Design review of a nanobody against a bacterial glyoxalase

The target was a protein annotated as a glyoxalase, from the Terrabacteria group, and the sequence used may be a single domain of it.

Target sequence: MPSDHTEPVSAVPEHLHTVTPRLVVRDGGAAIAFYRDAFGAVEIGERFTGPSGELIHAEVRIGDSVVMLTDEPADGAPAGSPESLDGAVSAIMATYWEAVDLAWERAVAAGAEVVYPLADQFYGERGGRLRDPFGQQWMLSQRVEDVSPEEMNLRAARFFSSPT

The site centred on the target's strands and loops from Y116 to R129, together with M139 and a C-terminal helix carrying R155, R158, F159 and F160. It mixed aromatic side chains with charged ones such as D120, R126 and R129. The binder was a nanobody of 122 residues, numbered here sequentially along the chain and not by an antibody scheme.

Starting nanobody: QVQLQESGGGLVQPGGSLRLSCSASGSNFGVFTMGWYRQALGKQRELVANIGYLGRTYYIDSVKGRFTISRDNAKNMVYLQMNSLKPEDTAVYFCNAEAAGPFGFADVPDYWGQGTQVTVSS

The predicted pose of the binder on its target:
């Protein structure tokens, strides 16, 4: 007999949200290991691999969010890895941490390259930007100040003004 | 645009101290994170310390406990007090105003001073 469970499936899987990033890399297995070490990522479910061992699909959870991974196809696809695009990316993963200094130190120790160093920013966040070994870029941030819209406008005007 | 001028470099024996100063021009000094970088001969330029507008600091591990960064917004000054100096601290030290932050504001490059030499040798 078929299972007693005939309930309709949820259109949005319970562990996902409407938007989930899907990163294209040349070595998804190595990327998963790096994200575990750098960001405390936890792999979700089984990996799907192709006939040549290429990673077709994997998911990792970082904090409360899921990131999907796929290997760049050998024949070239409309979406390439940063390595195939001479280091270019069109998206940057923005992350928020309870203790950004600790998250930063962990990611750098795991092998991330500093693009912009960790610092307090005029818009009330402590943050920096890293590039991982696969070329993906990550903002690591912590909100450290409630900045009113009026104060924000004043700070931005001073930040972007030309000296006289 | 922020213009930066360093001073206070020199020759000092191991275990000695120096205080670097950075004079900044421009009415927008108080919104920038200010920093000190160094470049030893044959090496890449590296961050030493930075200080945000709220006074929160960051130091690389090799200088923690020996170097202190500070700022005086009323005078548009940034300082690096360097104590217990080691030969490994020998480098040209640069003052920096970080404009490109984690958002990467492409049209606003970081501002740099011309550098001041620090030499630690017996």
């Amino acid at each position: 007999m078929p299972s007693d469970h005939t309930e309709p499936v949820s259109a949005v899987p319970e562990h996902l949200h409407t938007v989930t990033p899907r990163l294209v890399v040349r070595d998804g297995g190595a990327a998963i290991a790096f994200y575990r070490d750098a960001f405390g990522a936890v792999e979700i479910g089984e990996r799907f691999t192709g006939p040549s061992g290429e990673l077709i699909h994997a998911e990792v959870r970082i904090g409360d969010s899921v990131v999907m991974l796929t290997d760049e196809p050998a024949d070239g696809a409309p979406a390439g890895s940063p390595e195939s695009l001479d280091g270019a990316v069109s998206a940057i993963m923005a992350t928020y941490w309870e203790a950004v200094d600790l998250a930063w130190e962990r990611a750098v120790a795991a092998g991330a390259e500093v693009v912009y160093p960790l610092a307090d920013q005029f818009y009330g966040e402590r943050g920096g930007r890293l590039r991982d070994p696969f070329g993906q870029q990550w903002m690591l941030s912590q909100r450290v100040e409630d900045v009113s819209p009026e104060e924000m406008n004043l700070r931005a005007a001073r930040f972007f003004s030309s000296p006289t | 645009q922020v213009q930066l001028q360093e001073s206070g470099g020199g020759l000092v024996q191991p275990g000695g101290s120096l205080r670097l100063s950075c004079s900044a021009s421009g009415s927008n000094f108080g919104v920038f994170t200010m920093g000190w970088y160094r470049q030893a001969l044959g090496k890449q330029r590296e961050l030493v310390a930075n200080i945000g507008y709220l006074g929160r600091t960051y130091y690389i591990d090799s200088v923690k406990g020996r170097f202190t960064i500070s700022r005086d917004n009323a005078k548009n000054m940034v300082y690096l007090q360097m104590n217990s100096l080691k030969p490994e601290d020998t480098a040209v030290y640069f003052c920096n105003a970080e404009a490109a932050g984690p958002f990467g504001f492409a049209d606003v490059p970081d501002y740099w001073g011309q550098g001041t030499q620090v030499t630690v040798s017996s």

All structures and outcomes were computed, so each statement about binding is a prediction from a modelled complex and not a measurement. In the starting model, CDR1 lay against target R158 and F159, CDR2 ran along the stretch around target D120, and CDR3 reached target Y123, M139 and F160. Substitutions were all in the nanobody, and each mutant was compared with the parent, meaning the best design up to that point.

The first mutant was A to E at position 99, and its predicted consequence was weaker binding. In the parent, this CDR3 alanine only grazed target F159. The glutamate version could not be placed on the target with confidence, leaving no new contacts to examine. A larger, charged side chain may have been hard to accommodate beside that ring.

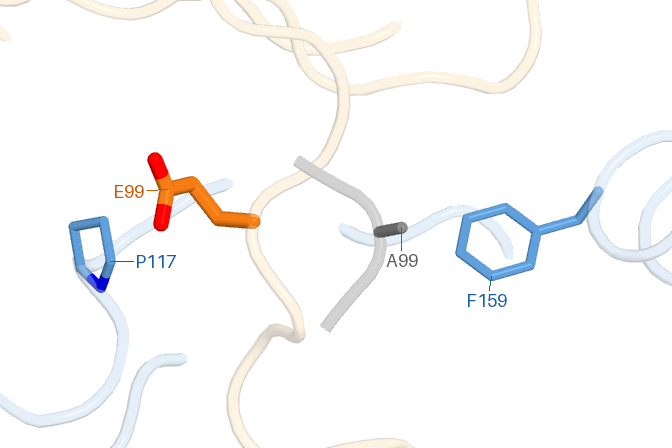
A to E at position 99, laid onto the parent's pose near target P117 and F159, with the old side chain gray, the new one orange and target residues blue. The close-ups each come from a single predicted structure, whose polar contacts are dashed; the text counts only contacts that most of the models share.

The mutant with L to T at position 54 was classed by the prediction as affinity-enhancing. The CDR2 leucine had made only glancing contact with target D120 and E145. Threonine rested against D120 and hydrogen-bonded to it, as a small hydroxyl-bearing residue is well suited to do beside an acid. Nanobody Y53 also gained a backbone-to-backbone hydrogen bond with D120, although the bonds from T33 to the target D120 backbone and from Y53 to target E145 were lost, as was R56's contact with target V144. This mutant became the parent.

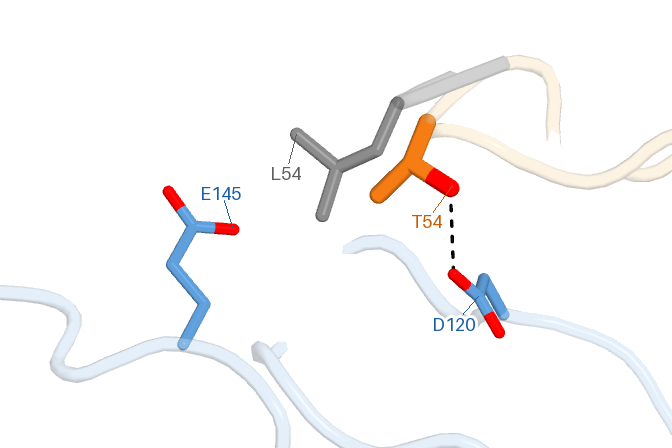
L to T at position 54, with target D120 and E145.

Changing P to R at position 102 gave a large predicted loss of affinity. The CDR3 proline had sat against target Q121, G127, G128 and M139, with a backbone hydrogen bond to target R129. No reliable complex emerged with arginine. One possible reason is that it brought a positive charge into a close-fitting spot near R129.

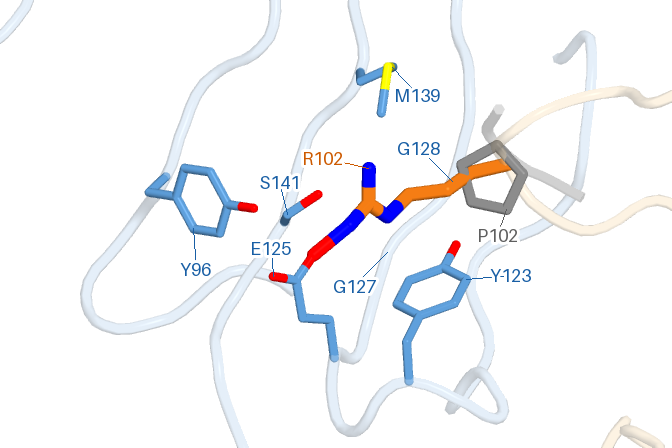
P to R at position 102, with target Y96, Y123, E125, G127, G128, M139 and S141.

For G to D at position 101, the model expected binding to fall sharply. The glycine had scarcely met target Y116, so its contacts explained little, and the mutant had no dependable pose. Glycine allows backbone shapes that other residues resist, and CDR3 may have relied on that freedom or lacked room for a charge there.

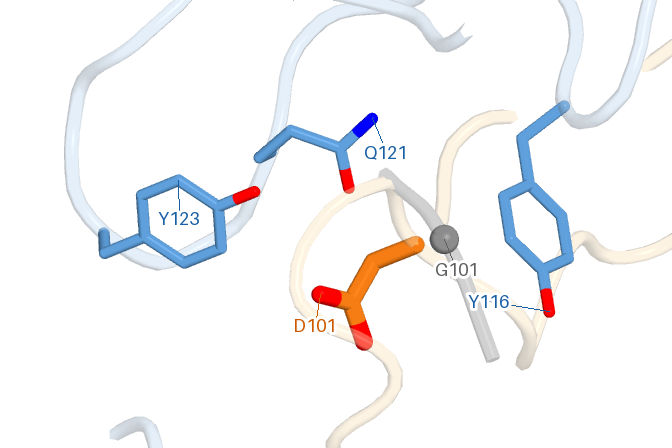
G to D at position 101, with target Y116, Q121 and Y123.

The next mutant combined V to I at position 31, Y to E at position 53 and R to W at position 56, and predicted binding worsened greatly. In the parent, V31 leaned on target R158 and F159, while Y53 lay against target Q121, F122 and R155 and hydrogen-bonded to R155. Nanobody R56 formed a salt bridge with target D101 and touched target D120 and R126, despite sharing the latter's charge. The model could not settle on a pose, and this mutant alone could not show which substitution was responsible.

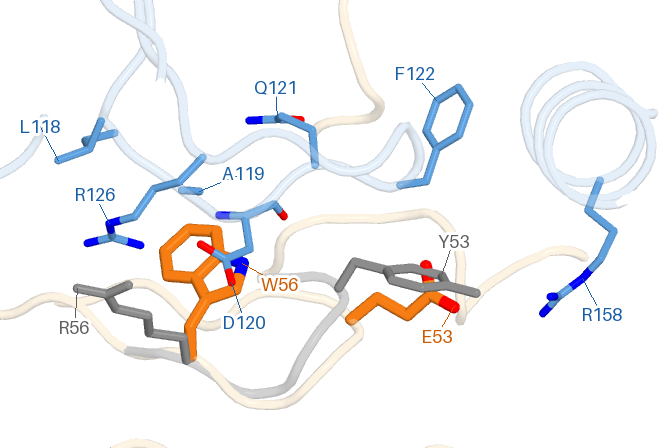
Y to E at position 53 and R to W at position 56, laid onto the parent's pose with target L118 to F122, R126 and R158.

The mutant with P to L at position 102 fell into the affinity-reducing class in the model. Leucine did not occupy the proline's site near target G128 and M139, and the backbone bond to target R129 was gone. It lay instead among target F122, Y123, F159 and F160. Those rings are reasonable partners for leucine, but the move apparently did not repay what was given up. Nanobody Y53 also lost its backbone bond to target D120, though hydrogen bonds appeared elsewhere.

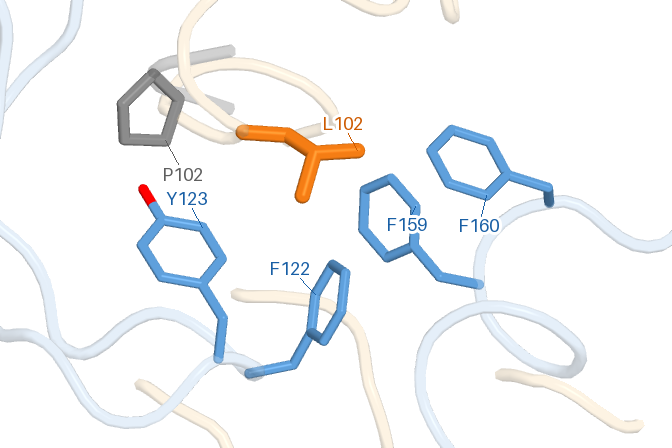
P to L at position 102, with the parent laid onto the new pose beside target F122, Y123, F159 and F160.

Changing P to W at position 102 left predicted affinity about level. Tryptophan also left the proline's site, meeting target F122, Y123, A156 and F160, while nanobody F105 lost contact with target F159 and V108 with target F160. The broad indole may have covered enough aromatic surface to offset these losses. The parent was kept.

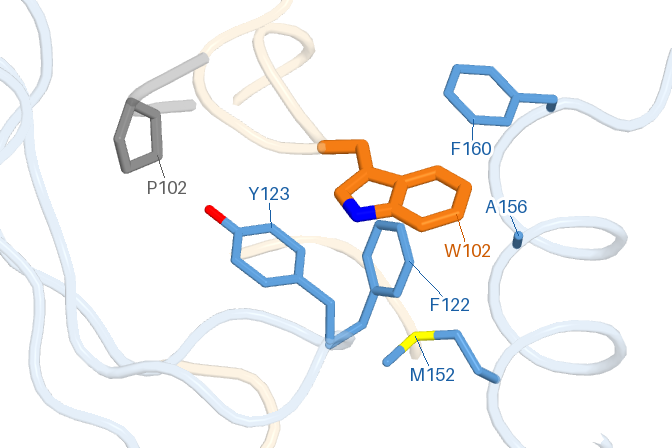
P to W at position 102, with the parent laid onto the new pose beside target F122, Y123, M152, A156 and F160.

For G to L at position 104, F to M at position 105 and V to P at position 108 together, the model expected binding to fall. The new leucine reached target F122 and Y123, where glycine had only skimmed target Y116 and R129. However, methionine barely met target R129 and F160, whereas F105 had rested on both target F159 and F160, and proline contacted target Y116 where valine had contacted F160. Loosening CDR3's hold on the helix phenylalanines was a plausible cost, though no single substitution could be blamed.

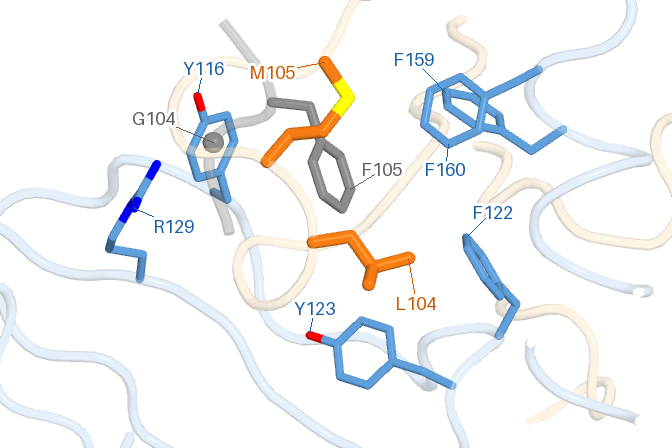
F to M at position 105 and G to L at position 104, with target Y116, F122, Y123, R129, F159 and F160.

With V to P at position 31, T to G at position 54 and R to E at position 56, the predicted consequence was much weaker binding. No pose could be trusted. The substitutions put a rigid residue into CDR1, removed the hydroxyl beside target D120, and placed an acid where arginine had paired with target D101. Any of these could have contributed.

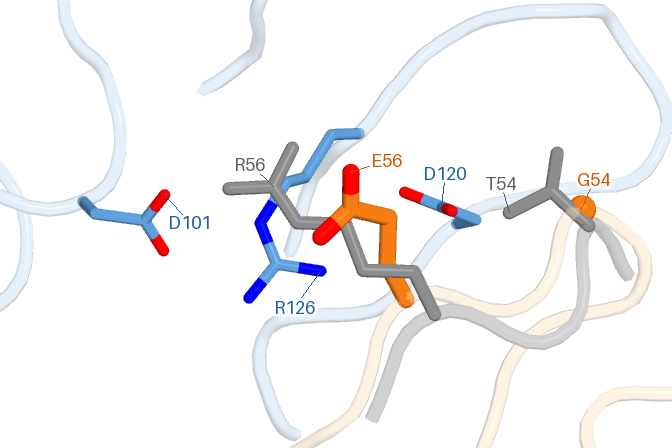
R to E at position 56 and T to G at position 54, with target D101, D120 and R126.

The mutant carrying only Y to E at position 53 was predicted to be strongly affinity-reducing, and it had no convincing pose. Glutamate might in principle have paired with target R155, but it lacked the ring that had lain across target Q121, F122 and R155, and it added negative charge near target D120. This substitution was sufficient to produce a loss like that of the earlier triple mutant containing it.

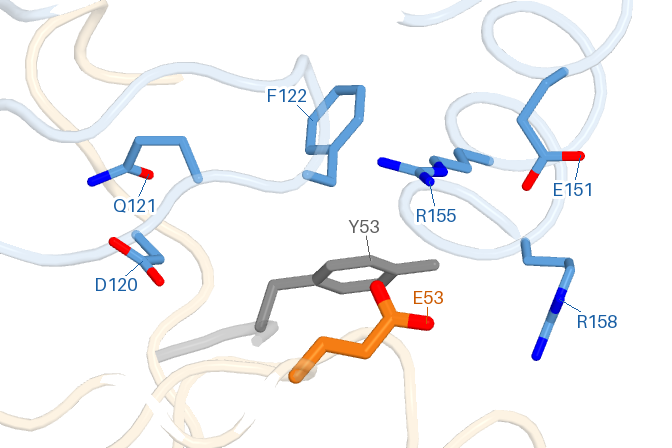
Y to E at position 53, with target D120, Q121, F122, E151, R155 and R158.

Changing N to H at position 28 brought a predicted loss of affinity. The CDR1 asparagine had touched target R158 and hydrogen-bonded to its backbone. Histidine still touched and hydrogen-bonded to that residue, though the bond was no longer to the backbone. Nanobody Y53 exchanged its backbone bond with target D120 for other contacts. These modest shifts did not clearly explain the result.

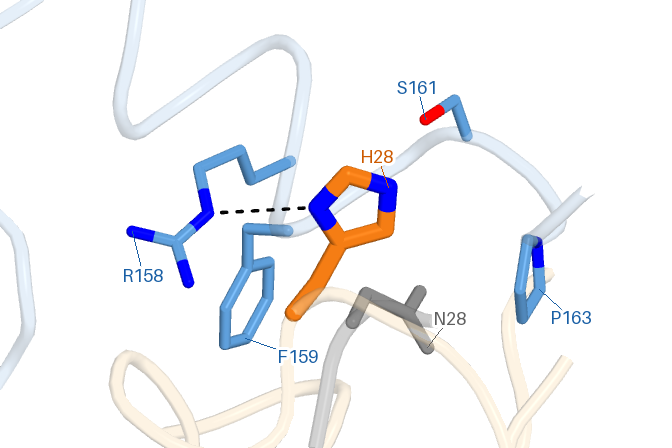
N to H at position 28, with target R158, F159, S161 and P163.

For F to Y at position 32, T to L at position 54 and G to T at position 101, the model expected binding to decline. Tyrosine stayed against target F159 and added a hydrogen bond to its backbone, and the new threonine reached target Y123 and F159. Meanwhile, leucine at 54 touched target E145 and gave up the bond to target D120, and nanobody F105 lost target F159. The decline was consistent with undoing the earlier gain at 54, but the other substitutions may have shared in it.

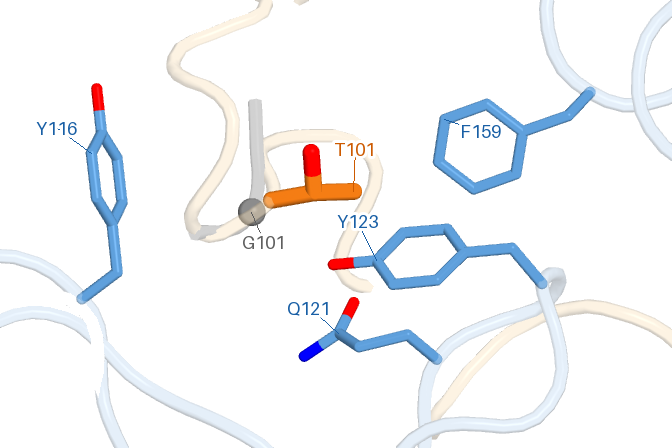
G to T at position 101, with target Y116, Q121, Y123 and F159.

The substitution G to N at position 52 was predicted to weaken binding severely. Glycine had made only faint contact with target D120, and the asparagine mutant could not be positioned reliably. Since the neighbouring Y53 was bonded backbone to backbone with D120, there may have been little space for a side chain here.

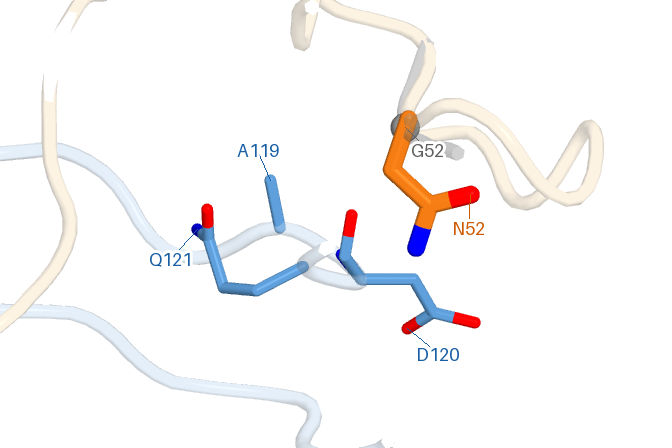
G to N at position 52, laid onto the parent's pose with target A119, D120 and Q121.

The mutant with R to G at position 56 was classed as roughly affinity-neutral in the prediction. It lost the salt bridge to target D101, but also the like-charge encounter with target R126. The glycine backbone hydrogen-bonded to target D120, nanobody T57 gained a backbone bond to R126, and nanobody Y58 met target W104 and L118. Gains and losses seemed to cancel, and the parent retained arginine.

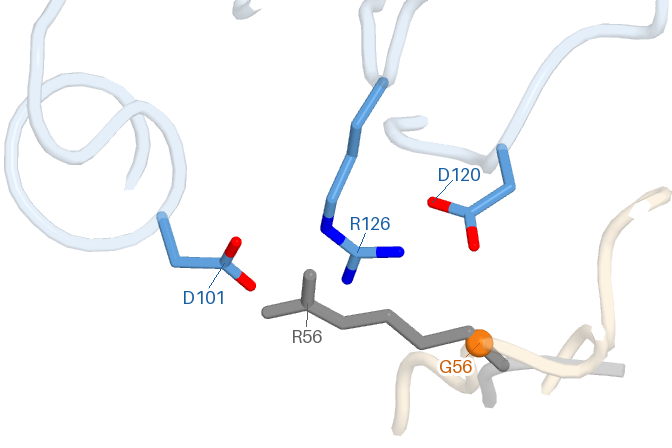
R to G at position 56, with target D101, D120 and R126.

Combining F to M at position 32, Y to M at position 53 and E to D at position 98 led to a predicted affinity loss. Methionine at 32 kept contact with target F159, and aspartate rested against target Y116, which glutamate had only brushed. Methionine at 53 still met target F122 and R155 but lacked the hydrogen bonds to target D120 and R155. Nanobody N28 also lost its bond to the target R158 backbone. Flexible chains may have been poor replacements for the rings, although the effects were not separated.

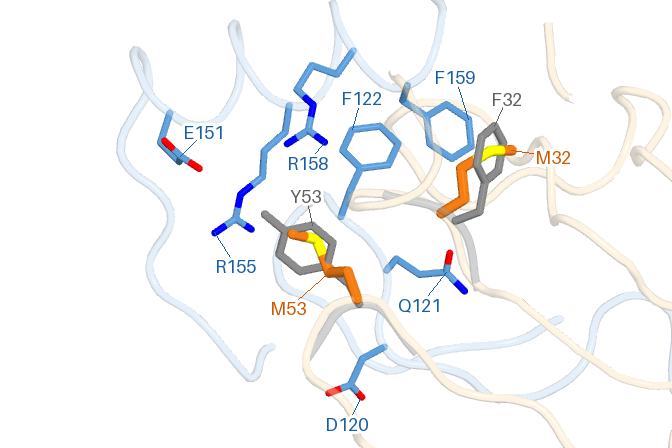
Y to M at position 53 and F to M at position 32, with target D120, Q121, F122, E151, R155, R158 and F159.

For V to L at position 31, P to L at position 102 and F to W at position 103, the model expected binding to rise greatly. L31 kept valine's contacts with target R158 and F159 and extended to target F122 and R155. This time L102 stayed in the proline's site, against target Y123, E125, G127, G128 and M139, with the backbone bond to target R129 intact. W103 gave up phenylalanine's contact with M139 but remained on Y123 and added backbone hydrogen bonds to Y123 and R129. Nanobody Y53 lost its hold on R155 and its backbone bond to target D120. Because leucine at 102 had been unfavourable alone, the gain evidently needed at least one companion substitution, perhaps by holding CDR3 in place. All three were carried forward in the new parent.

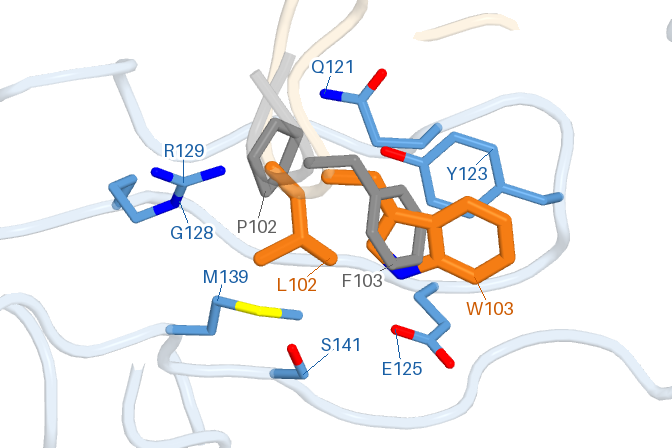
P to L at position 102 and F to W at position 103, with target Q121, Y123, E125, G128, R129, M139 and S141.

With Y to R at position 53, Y to F at position 58 and A to L at position 99, predicted binding worsened markedly. In the parent, Y53 lay along target D120 to F122 and hydrogen-bonded to target E145, Y58 rested on target W104 and L118, and A99 just reached target F159. The mutant yielded no trustworthy complex. Losing the ring at 53 and enlarging 99 both echoed earlier losses, but neither was isolated here.

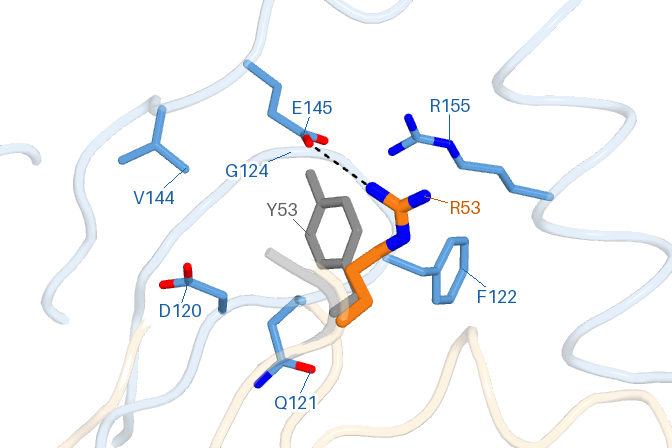
Y to R at position 53, with target D120, Q121, F122, G124, V144, E145 and R155.

The mutant with T to V at position 33 was rated affinity-enhancing by the model. Valine kept threonine's contact with target A119 and gave up its hydrogen bond to the target D120 backbone. Nanobody Y53 lost its bond to target E145 but recovered its backbone bond with D120, along with its contact and hydrogen bond with target R155. A nonpolar side chain probably suited the alanine, and may have freed the D120 backbone to pair with Y53. This mutant became the parent.

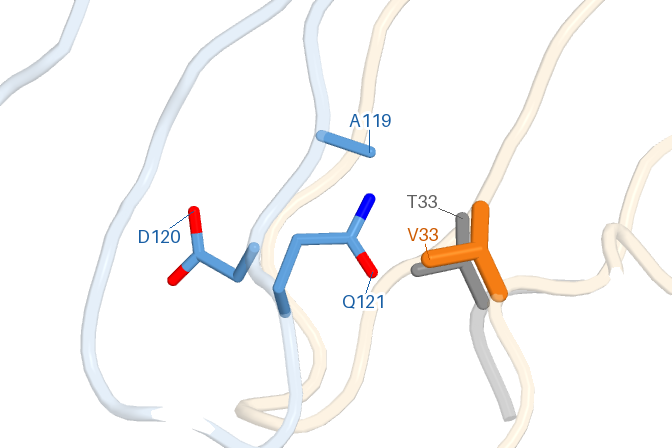
T to V at position 33, with target A119, D120 and Q121.

That design was the best overall, with a confidently modelled interface and much stronger predicted binding than the start. It carried V to L at position 31, T to V at position 33, L to T at position 54, P to L at position 102 and F to W at position 103.

Final nanobody: QVQLQESGGGLVQPGGSLRLSCSASGSNFGLFVMGWYRQALGKQRELVANIGYTGRTYYIDSVKGRFTISRDNAKNMVYLQMNSLKPEDTAVYFCNAEAAGLWGFADVPDYWGQGTQVTVSS

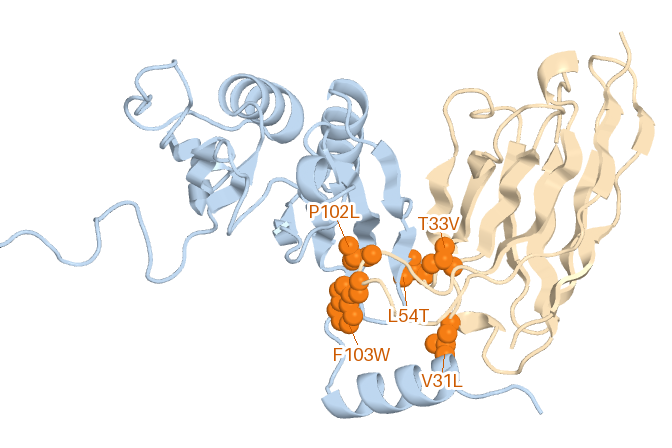
The final complex, with the target pale blue, the nanobody pale orange and side chains that differ from the start as orange spheres.

Against this target, the predictions favoured a CDR2 fitted closely to the target's D120 stretch, with glycine at 52, tyrosine at 53 across target F122 and R155, and threonine at 54 bonding to D120. Arginine at 56 was dispensable. In CDR1 they favoured asparagine at 28, valine at 33 against target A119, and phenylalanine at 32 on target F159. Leucine at 31, leucine at 102 and tryptophan at 103 were supported as a set, with CDR3 hydrogen-bonded through its backbone to target Y123 and R129 and with nanobody F105 among the target's aromatic rings. The predictions disfavoured acids at 53, 99 and 101, arginine at 102, and leucine at 102 introduced alone. Every mutant that enlarged the small residues at 52, 99 or 101 was also predicted to bind less well, even though those residues made almost no contact with the target.